A patch of exposed leucine, phenylalanine and valine side chains is an awkward surface to cover when charged residues and loop backbone lie among them. A binder has to bury the nonpolar groups while leaving the polar ones a partner or access to water. Here such a patch belongs to a peptidase S9 prolyl oligopeptidase catalytic domain-containing protein, and the design is a helical minibinder of 64 residues.

Target sequence: MKMDSAAWGEKVAKHSRVFKPAGPGPFPVALILHGCGGKTPFLEAYARVAVQAGWAAVVVDSLKPRGMSTLDAKLFVCTGVALHGLKRAADIFAMLTWLETQGWADANRVFLAGWSHGGWTIMDSYAVGRSAARGTTLVDADPAKLRARVKGTLLVYPYAGYGSLTSARGWDQGGPPVWSVLAGKDQVVGWKAPAKALDRLAADGLKVDRVFHADATHAFDDDRANDPRARYRPDLFQAVQGYFAGALGRCS

Starting binder: MSVLELAMKSPEGYPKKYKKALSKLDDKGIEKFVKDAEKEFKKEGEELTEKDKEHLRKKLKEYR

Every structure and outcome here is computed, so each verdict reflects a predicted interface rather than a laboratory measurement. Each round mutates the working design, meaning the best binder so far, and is compared with it.

## Round 1

Binder Phe41 lies against target Leu71, Lys74 and Leu75, while binder Glu44 has no lasting contact. What do F41Y and E44D do together?

The pair is strongly disfavored by the calculation, and the binder cannot be placed reliably. Burying a hydroxyl among nonpolar groups may be costly, though the shorter acid could also contribute.

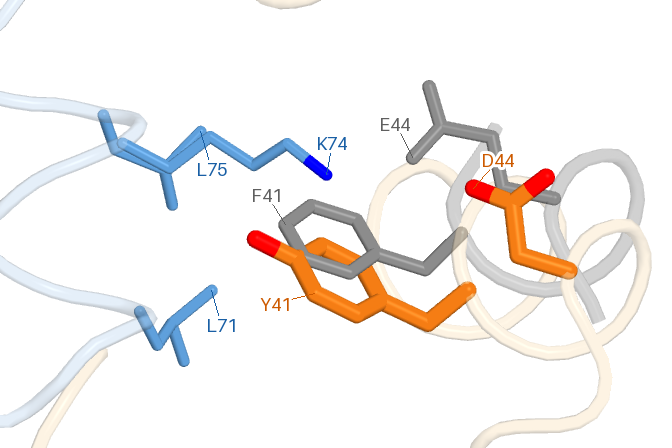
F41Y and E44D with target Leu71, Lys74 and Leu75; old side chains are gray, new ones orange and target residues blue. Here and below, any dashes link polar atoms that lie close in one sampled model; the text follows the consensus of the predictions, so the two can differ.

## Round 2

F41H puts a smaller, polar ring at the same position, and D52S shortens an aspartate that grazes target Leu71. How does this variant fare?

It is a poorer predicted binder. Neither new residue keeps a steady contact, and the salt bridge to target Lys74 passes from binder Glu46 to Glu44. Both rounds suggest that position 41 prefers a nonpolar ring, although neither isolates it.

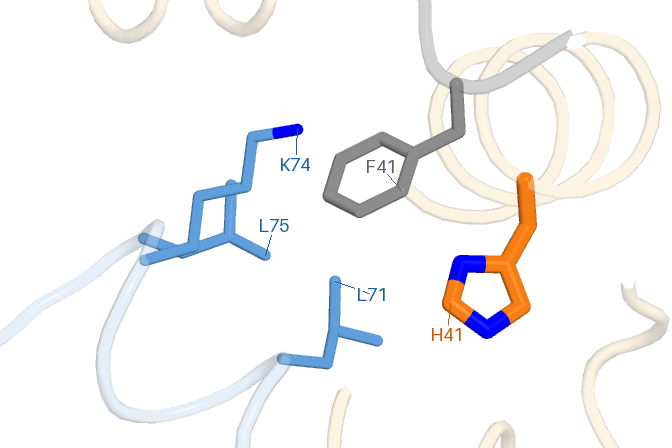
F41H beside target Leu71, Lys74 and Leu75.

## Round 3

In the binder's second helix, Pro15 rests on target Tyr162, and Lys19 only brushes target Val81 and His84. What follows from P15A with K19H?

The variant comes out ahead in the prediction and becomes the working design. Ala15 keeps the Tyr162 contact, while His19 hydrogen-bonds to the backbone of target Thr79 and meets Gly80, Val81 and Tyr162. A compact polar ring plausibly suits this loop better than a flexible lysine, and alanine may steady the helix; their shares cannot be separated.

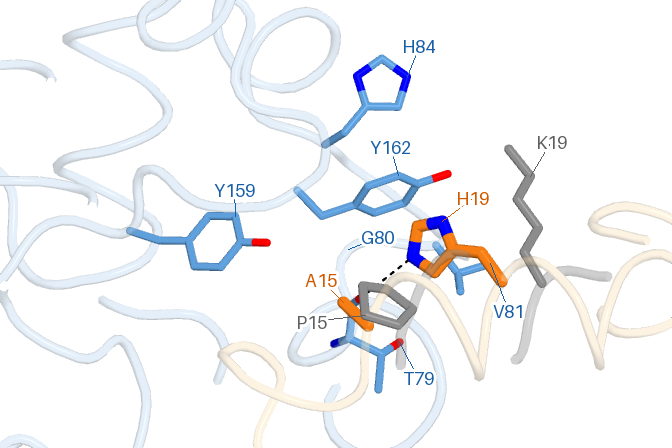
K19H and P15A with target Thr79, Gly80, Val81, His84, Tyr159 and Tyr162.

## Round 4

Binder Pro11, in a loop, now touches target Val188, while binder Gly13 has no regular partner on the target. Do P11Q and G13Q help or hurt?

By the model, this variant is far less likely to bind. Gln11 only skims target Gln187, Gln13 finds no steady contact, and neighboring binder residues lose contacts with target Val188, Val189 and Tyr162. Replacing both proline and glycine may reshape the turn into the second helix.

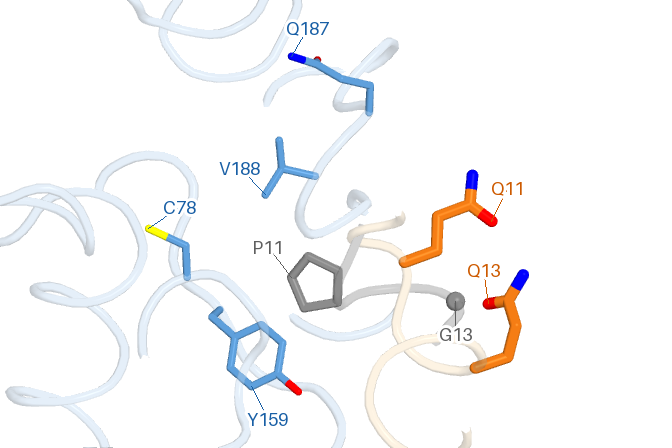
P11Q and G13Q with target Cys78, Tyr159, Gln187 and Val188.

## Round 5

Binder Tyr18 hydrogen-bonds to the backbone of target Leu75 and covers Thr79 and Val81. Binder Tyr63 sits on target Phe76, Val81 and Ala82. What happens with Y18I and Y63F?

The design falls far behind in the prediction, with no dependable bound arrangement. Isoleucine lacks tyrosine's reach and hydrogen bond, a plausible cause, but losing the hydroxyl at position 63 could matter too.

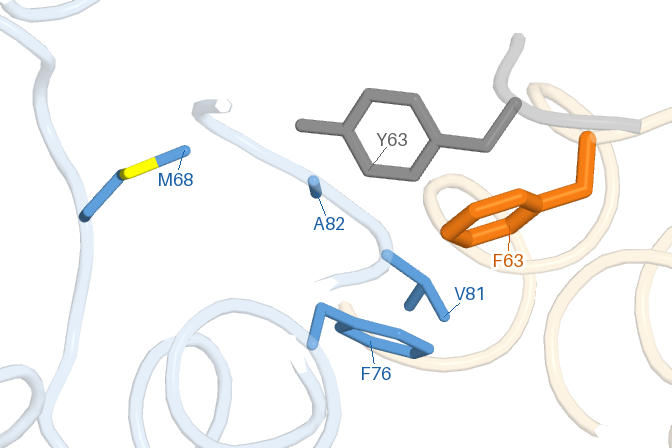
Y63F with target Met68, Phe76, Val81 and Ala82.

## Round 6

His55, in the binder's fourth helix, touches and hydrogen-bonds to target Asp72. What is the effect of H55Y?

The result is a better predicted binder, and the mutation joins the working design. Tyr55 retains both interactions with Asp72 and also reaches target Leu71. The larger ring probably helps by covering nonpolar surface while still offering a polar partner. Elsewhere, binder His19 trades its hydrogen bond to target Thr79 for one to Tyr162.

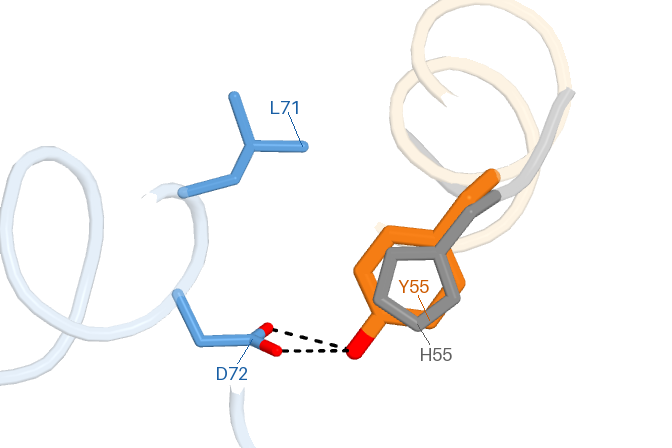
H55Y beside target Leu71 and Asp72.

## Round 7

Binder Pro11 now contacts target Thr79, Tyr159 and Val188, and binder Tyr18 still bonds to the backbone of target Leu75. Where do P11S and Y18I leave the design?

The calculation disfavors it heavily and settles on no convincing placement. Both variants containing Y18I have fared this way, which suggests that the tyrosine matters, although serine may also loosen the loop.

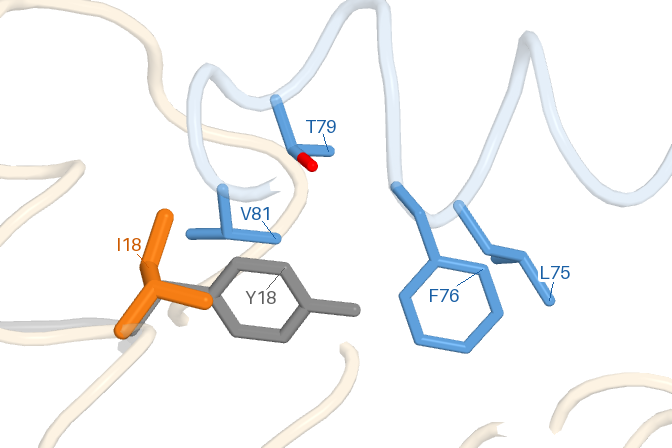
Y18I laid onto the earlier design's pose, with target Leu75, Phe76, Thr79 and Val81.

## Round 8

Gly13, near the start of the binder's second helix, makes no consistent contact with the target. What does G13Q do alone?

It gives a much poorer predicted binder whose position on the target is uncertain. Direct contacts do not explain this. Glycine may permit a backbone shape or tight internal fit that glutamine cannot.

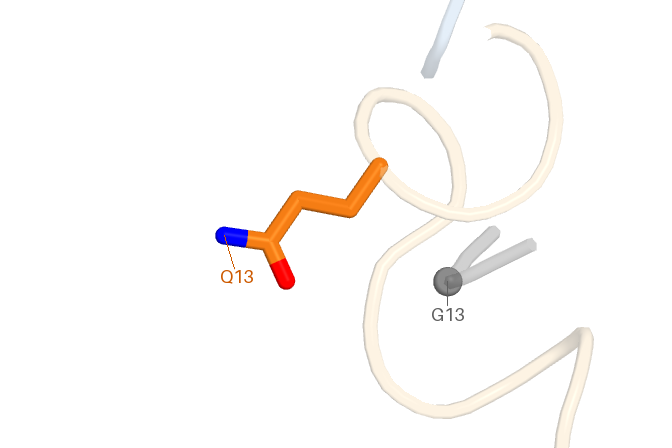
G13Q laid onto the earlier design's pose, with no target residue close enough to draw.

## Round 9

Binder Pro11 lies against target Thr79, Tyr159 and Val188. How does P11Q fare by itself?

The variant is less likely to bind, by the model. Gln11 holds no steady contact, binder Ser10 loses its hydrogen bond to the backbone of target Val188, and binder Glu12 leaves target Val189. With these neighbors, proline's rigid ring seems to help position the loop.

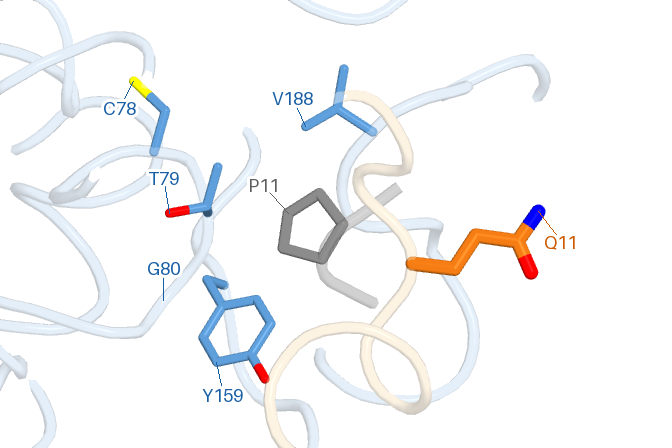
P11Q with target Cys78, Thr79, Gly80, Tyr159 and Val188.

## Round 10

Binder Leu22 and Tyr63 both press on target Phe76, and Tyr63 also touches target Val81 and hydrogen-bonds to its backbone. What comes of L22A with Y63M?

This pair comes out far behind, and the predicted complex is unreliable. Trimming the leucine and removing the aromatic ring probably leave Phe76 poorly covered, and methionine cannot supply the hydroxyl's bond.

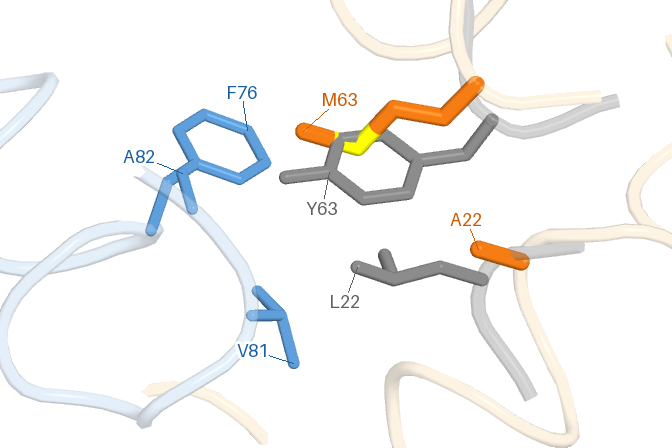
Y63M and L22A laid onto the earlier design's pose, with target Phe76, Val81 and Ala82.

## Round 11

Binder Glu46 forms a salt bridge from a loop to target Lys74, while binder Tyr63 spans target Phe76 and Val81. How do E46V and Y63W compare with the originals?

They make binding far less likely, by the model, and no clear docking emerges. Valine cannot form the salt bridge, and tryptophan may be too bulky for tyrosine's place; either could be responsible.

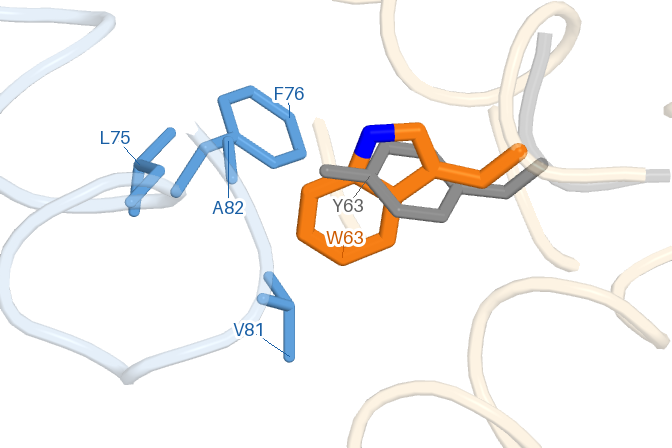
Y63W laid onto the earlier design's pose, with target Leu75, Phe76, Val81 and Ala82.

## Round 12

Leu56, in the binder's fourth helix, nestles against target Leu75 and Phe76. What does the larger nonpolar side chain of L56F bring?

The mutation is sharply disfavored by the calculation, leaving no trustworthy pose. The space probably fits a branched leucine too closely to accept a broad, rigid ring.

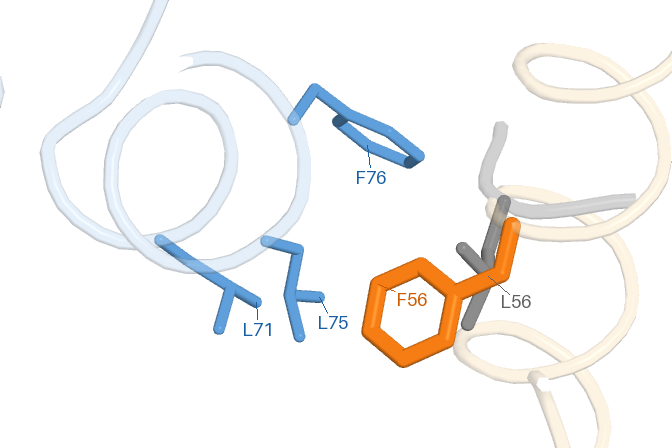
L56F with target Leu71, Leu75 and Phe76.

## Round 13

Y63E puts an acid where the binder's tyrosine covers target Phe76 and bonds to the Val81 backbone. Which way does the prediction move?

The variant is a far poorer predicted binder, without a well-defined position. Glutamate offers no ring, and burying its charge against nonpolar residues is likely expensive. This single mutation shows that position 63 matters in its own right.

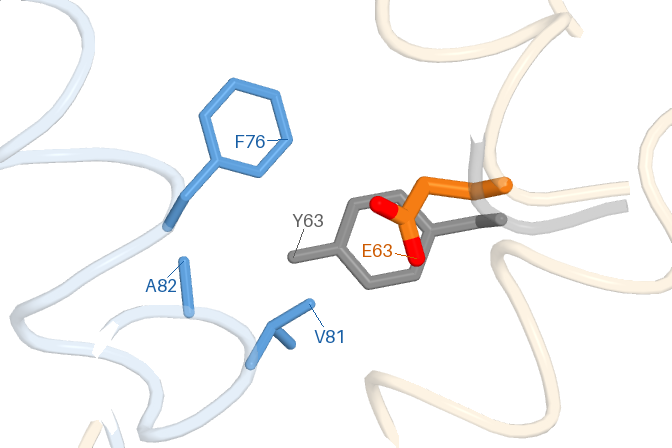
Y63E with target Phe76, Val81 and Ala82.

## Round 14

Binder Ala15 touches target Gly80 and Tyr162, while binder His19 meets target Val81 and hydrogen-bonds to Tyr162. What happens when A15M and H19W enlarge both?

The design comes out behind in the prediction. Met15 lies on target Thr79 and Tyr159, and Trp19 bonds to the Thr79 backbone while covering Gly80, Val81 and Tyr162. However, binder Pro11, Leu22 and Tyr55 lose target Thr79, Phe76 and Leu71, respectively. The added bulk may shift the binder away from useful contacts.

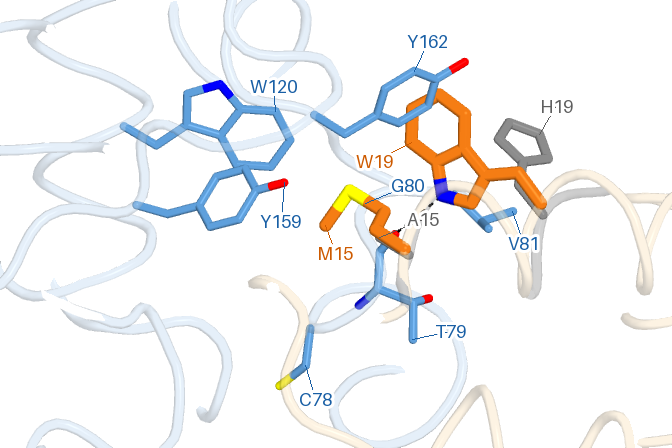
A15M and H19W with target Cys78, Thr79, Gly80, Val81, Trp120, Tyr159 and Tyr162.

## Round 15

Binder Leu22 and Tyr63 share target Phe76, with the tyrosine also reaching Val81. What is the verdict on L22M with Y63D?

The calculation strongly disfavors the pair and cannot seat the binder with confidence. Aspartate probably poses the same problem as glutamate at position 63, while methionine's own effect remains unknown.

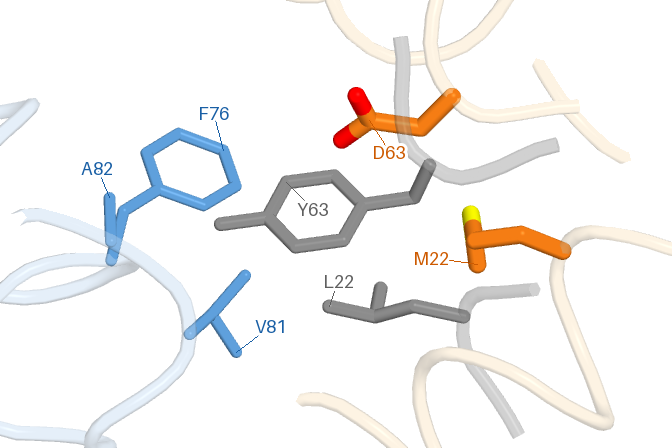
Y63D and L22M with target Phe76, Val81 and Ala82.

## Round 16

Binder Tyr55 leans on target Leu71 and Asp72, hydrogen-bonding to the latter. How does Y55N, with its small polar amide, perform?

Binding becomes less likely, by the model. Asn55 makes no lasting contact, although binder Lys59 now touches target Asp72. Tyrosine outranks both histidine and asparagine here, suggesting that reach and ring surface matter alongside hydrogen bonding.

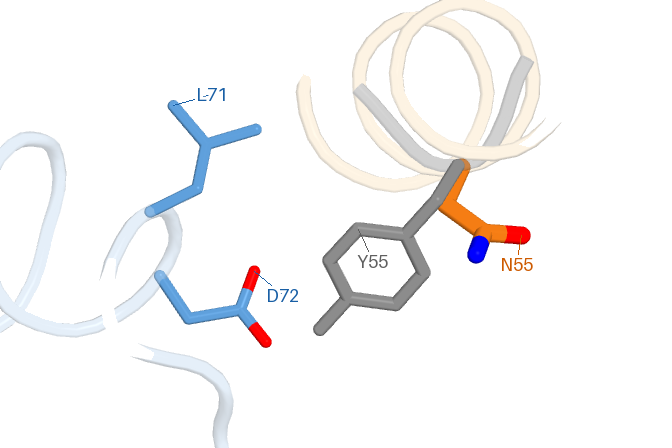
Y55N beside target Leu71 and Asp72.

## Round 17

Binder Pro11 contacts target Thr79, Tyr159 and Val188, and binder Glu12 rests on target Val189. What do P11Q and E12M do together?

The pair is favored by the calculation and enters the working design. Gln11 touches target Val188 and hydrogen-bonds to Asp227. Met12 settles against target Cys78, His117 and Tyr159, with a hydrogen bond between its backbone and that of Cys78.

P11Q alone falls behind on the same background in round 9, so E12M makes the difference. Methionine may anchor the segment where glutamine can find a partner. Whether it would help beside proline is untested.

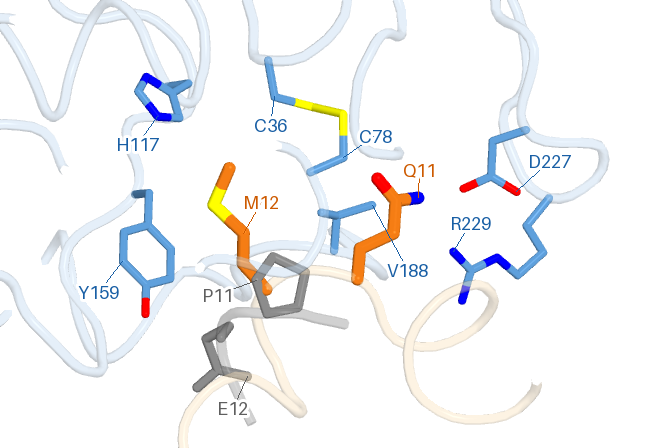
E12M and P11Q, with the old binder laid onto the new pose, among target Cys36, Cys78, His117, Tyr159, Val188, Asp227 and Arg229.

## Round 18

Binder Ala37 just reaches target Leu75, and binder Leu56 lies against target Leu75 and Phe76. What results from A37E and L56P, both within helices?

The variant lands far behind in the prediction, with no credible bound position. Proline may distort the fourth helix while removing leucine's packing, and glutamate may bring charge too near Leu75. Their effects are not separated.

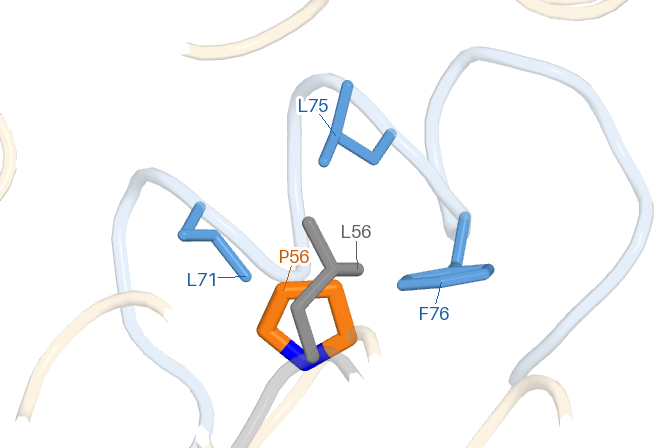
L56P laid onto the earlier design's pose, with target Leu71, Leu75 and Phe76.

## The resulting design

The best design is that of round 17, carrying P11Q, E12M, P15A, K19H and H55Y. It is a far better predicted binder than the start, and its interface is modelled with confidence.

Final binder: MSVLELAMKSQMGYAKKYHKALSKLDDKGIEKFVKDAEKEFKKEGEELTEKDKEYLRKKLKEYR

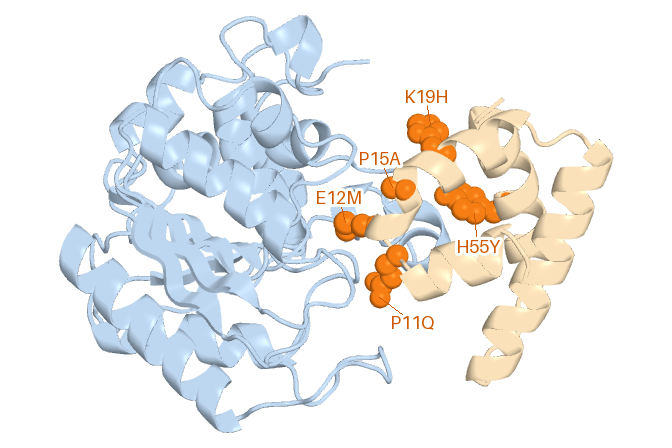
The whole final complex, with the target pale blue, the binder pale orange and side chains that differ from the start as orange spheres.

## What this target wants

The predictions favor a closely fitted nonpolar cover over target Leu71, Leu75, Phe76 and Val81, supplied by binder Leu22, Phe41, Leu56 and Leu60 together with three tyrosines. Each tyrosine combines packing with a hydrogen bond to the target: Tyr18 to the Leu75 backbone, Tyr55 to Asp72 and Tyr63 to the Val81 backbone. Binder Glu44 and Glu46 pair with target Lys74, though neither is tested alone.

Against the target's loops, the favored binder combinations are a small Ala15 with a compact His19, and a polar Gln11 with a nonpolar Met12.

The predictions argue against an acid at position 63, phenylalanine at 56, asparagine at 55, glutamine in place of Gly13, and Gln11 without Met12. With less certainty, because the mutations come in pairs, they also disfavor polar rings at 41, isoleucine at 18, proline at 56, other replacements for Tyr63, and added bulk at both 15 and 19.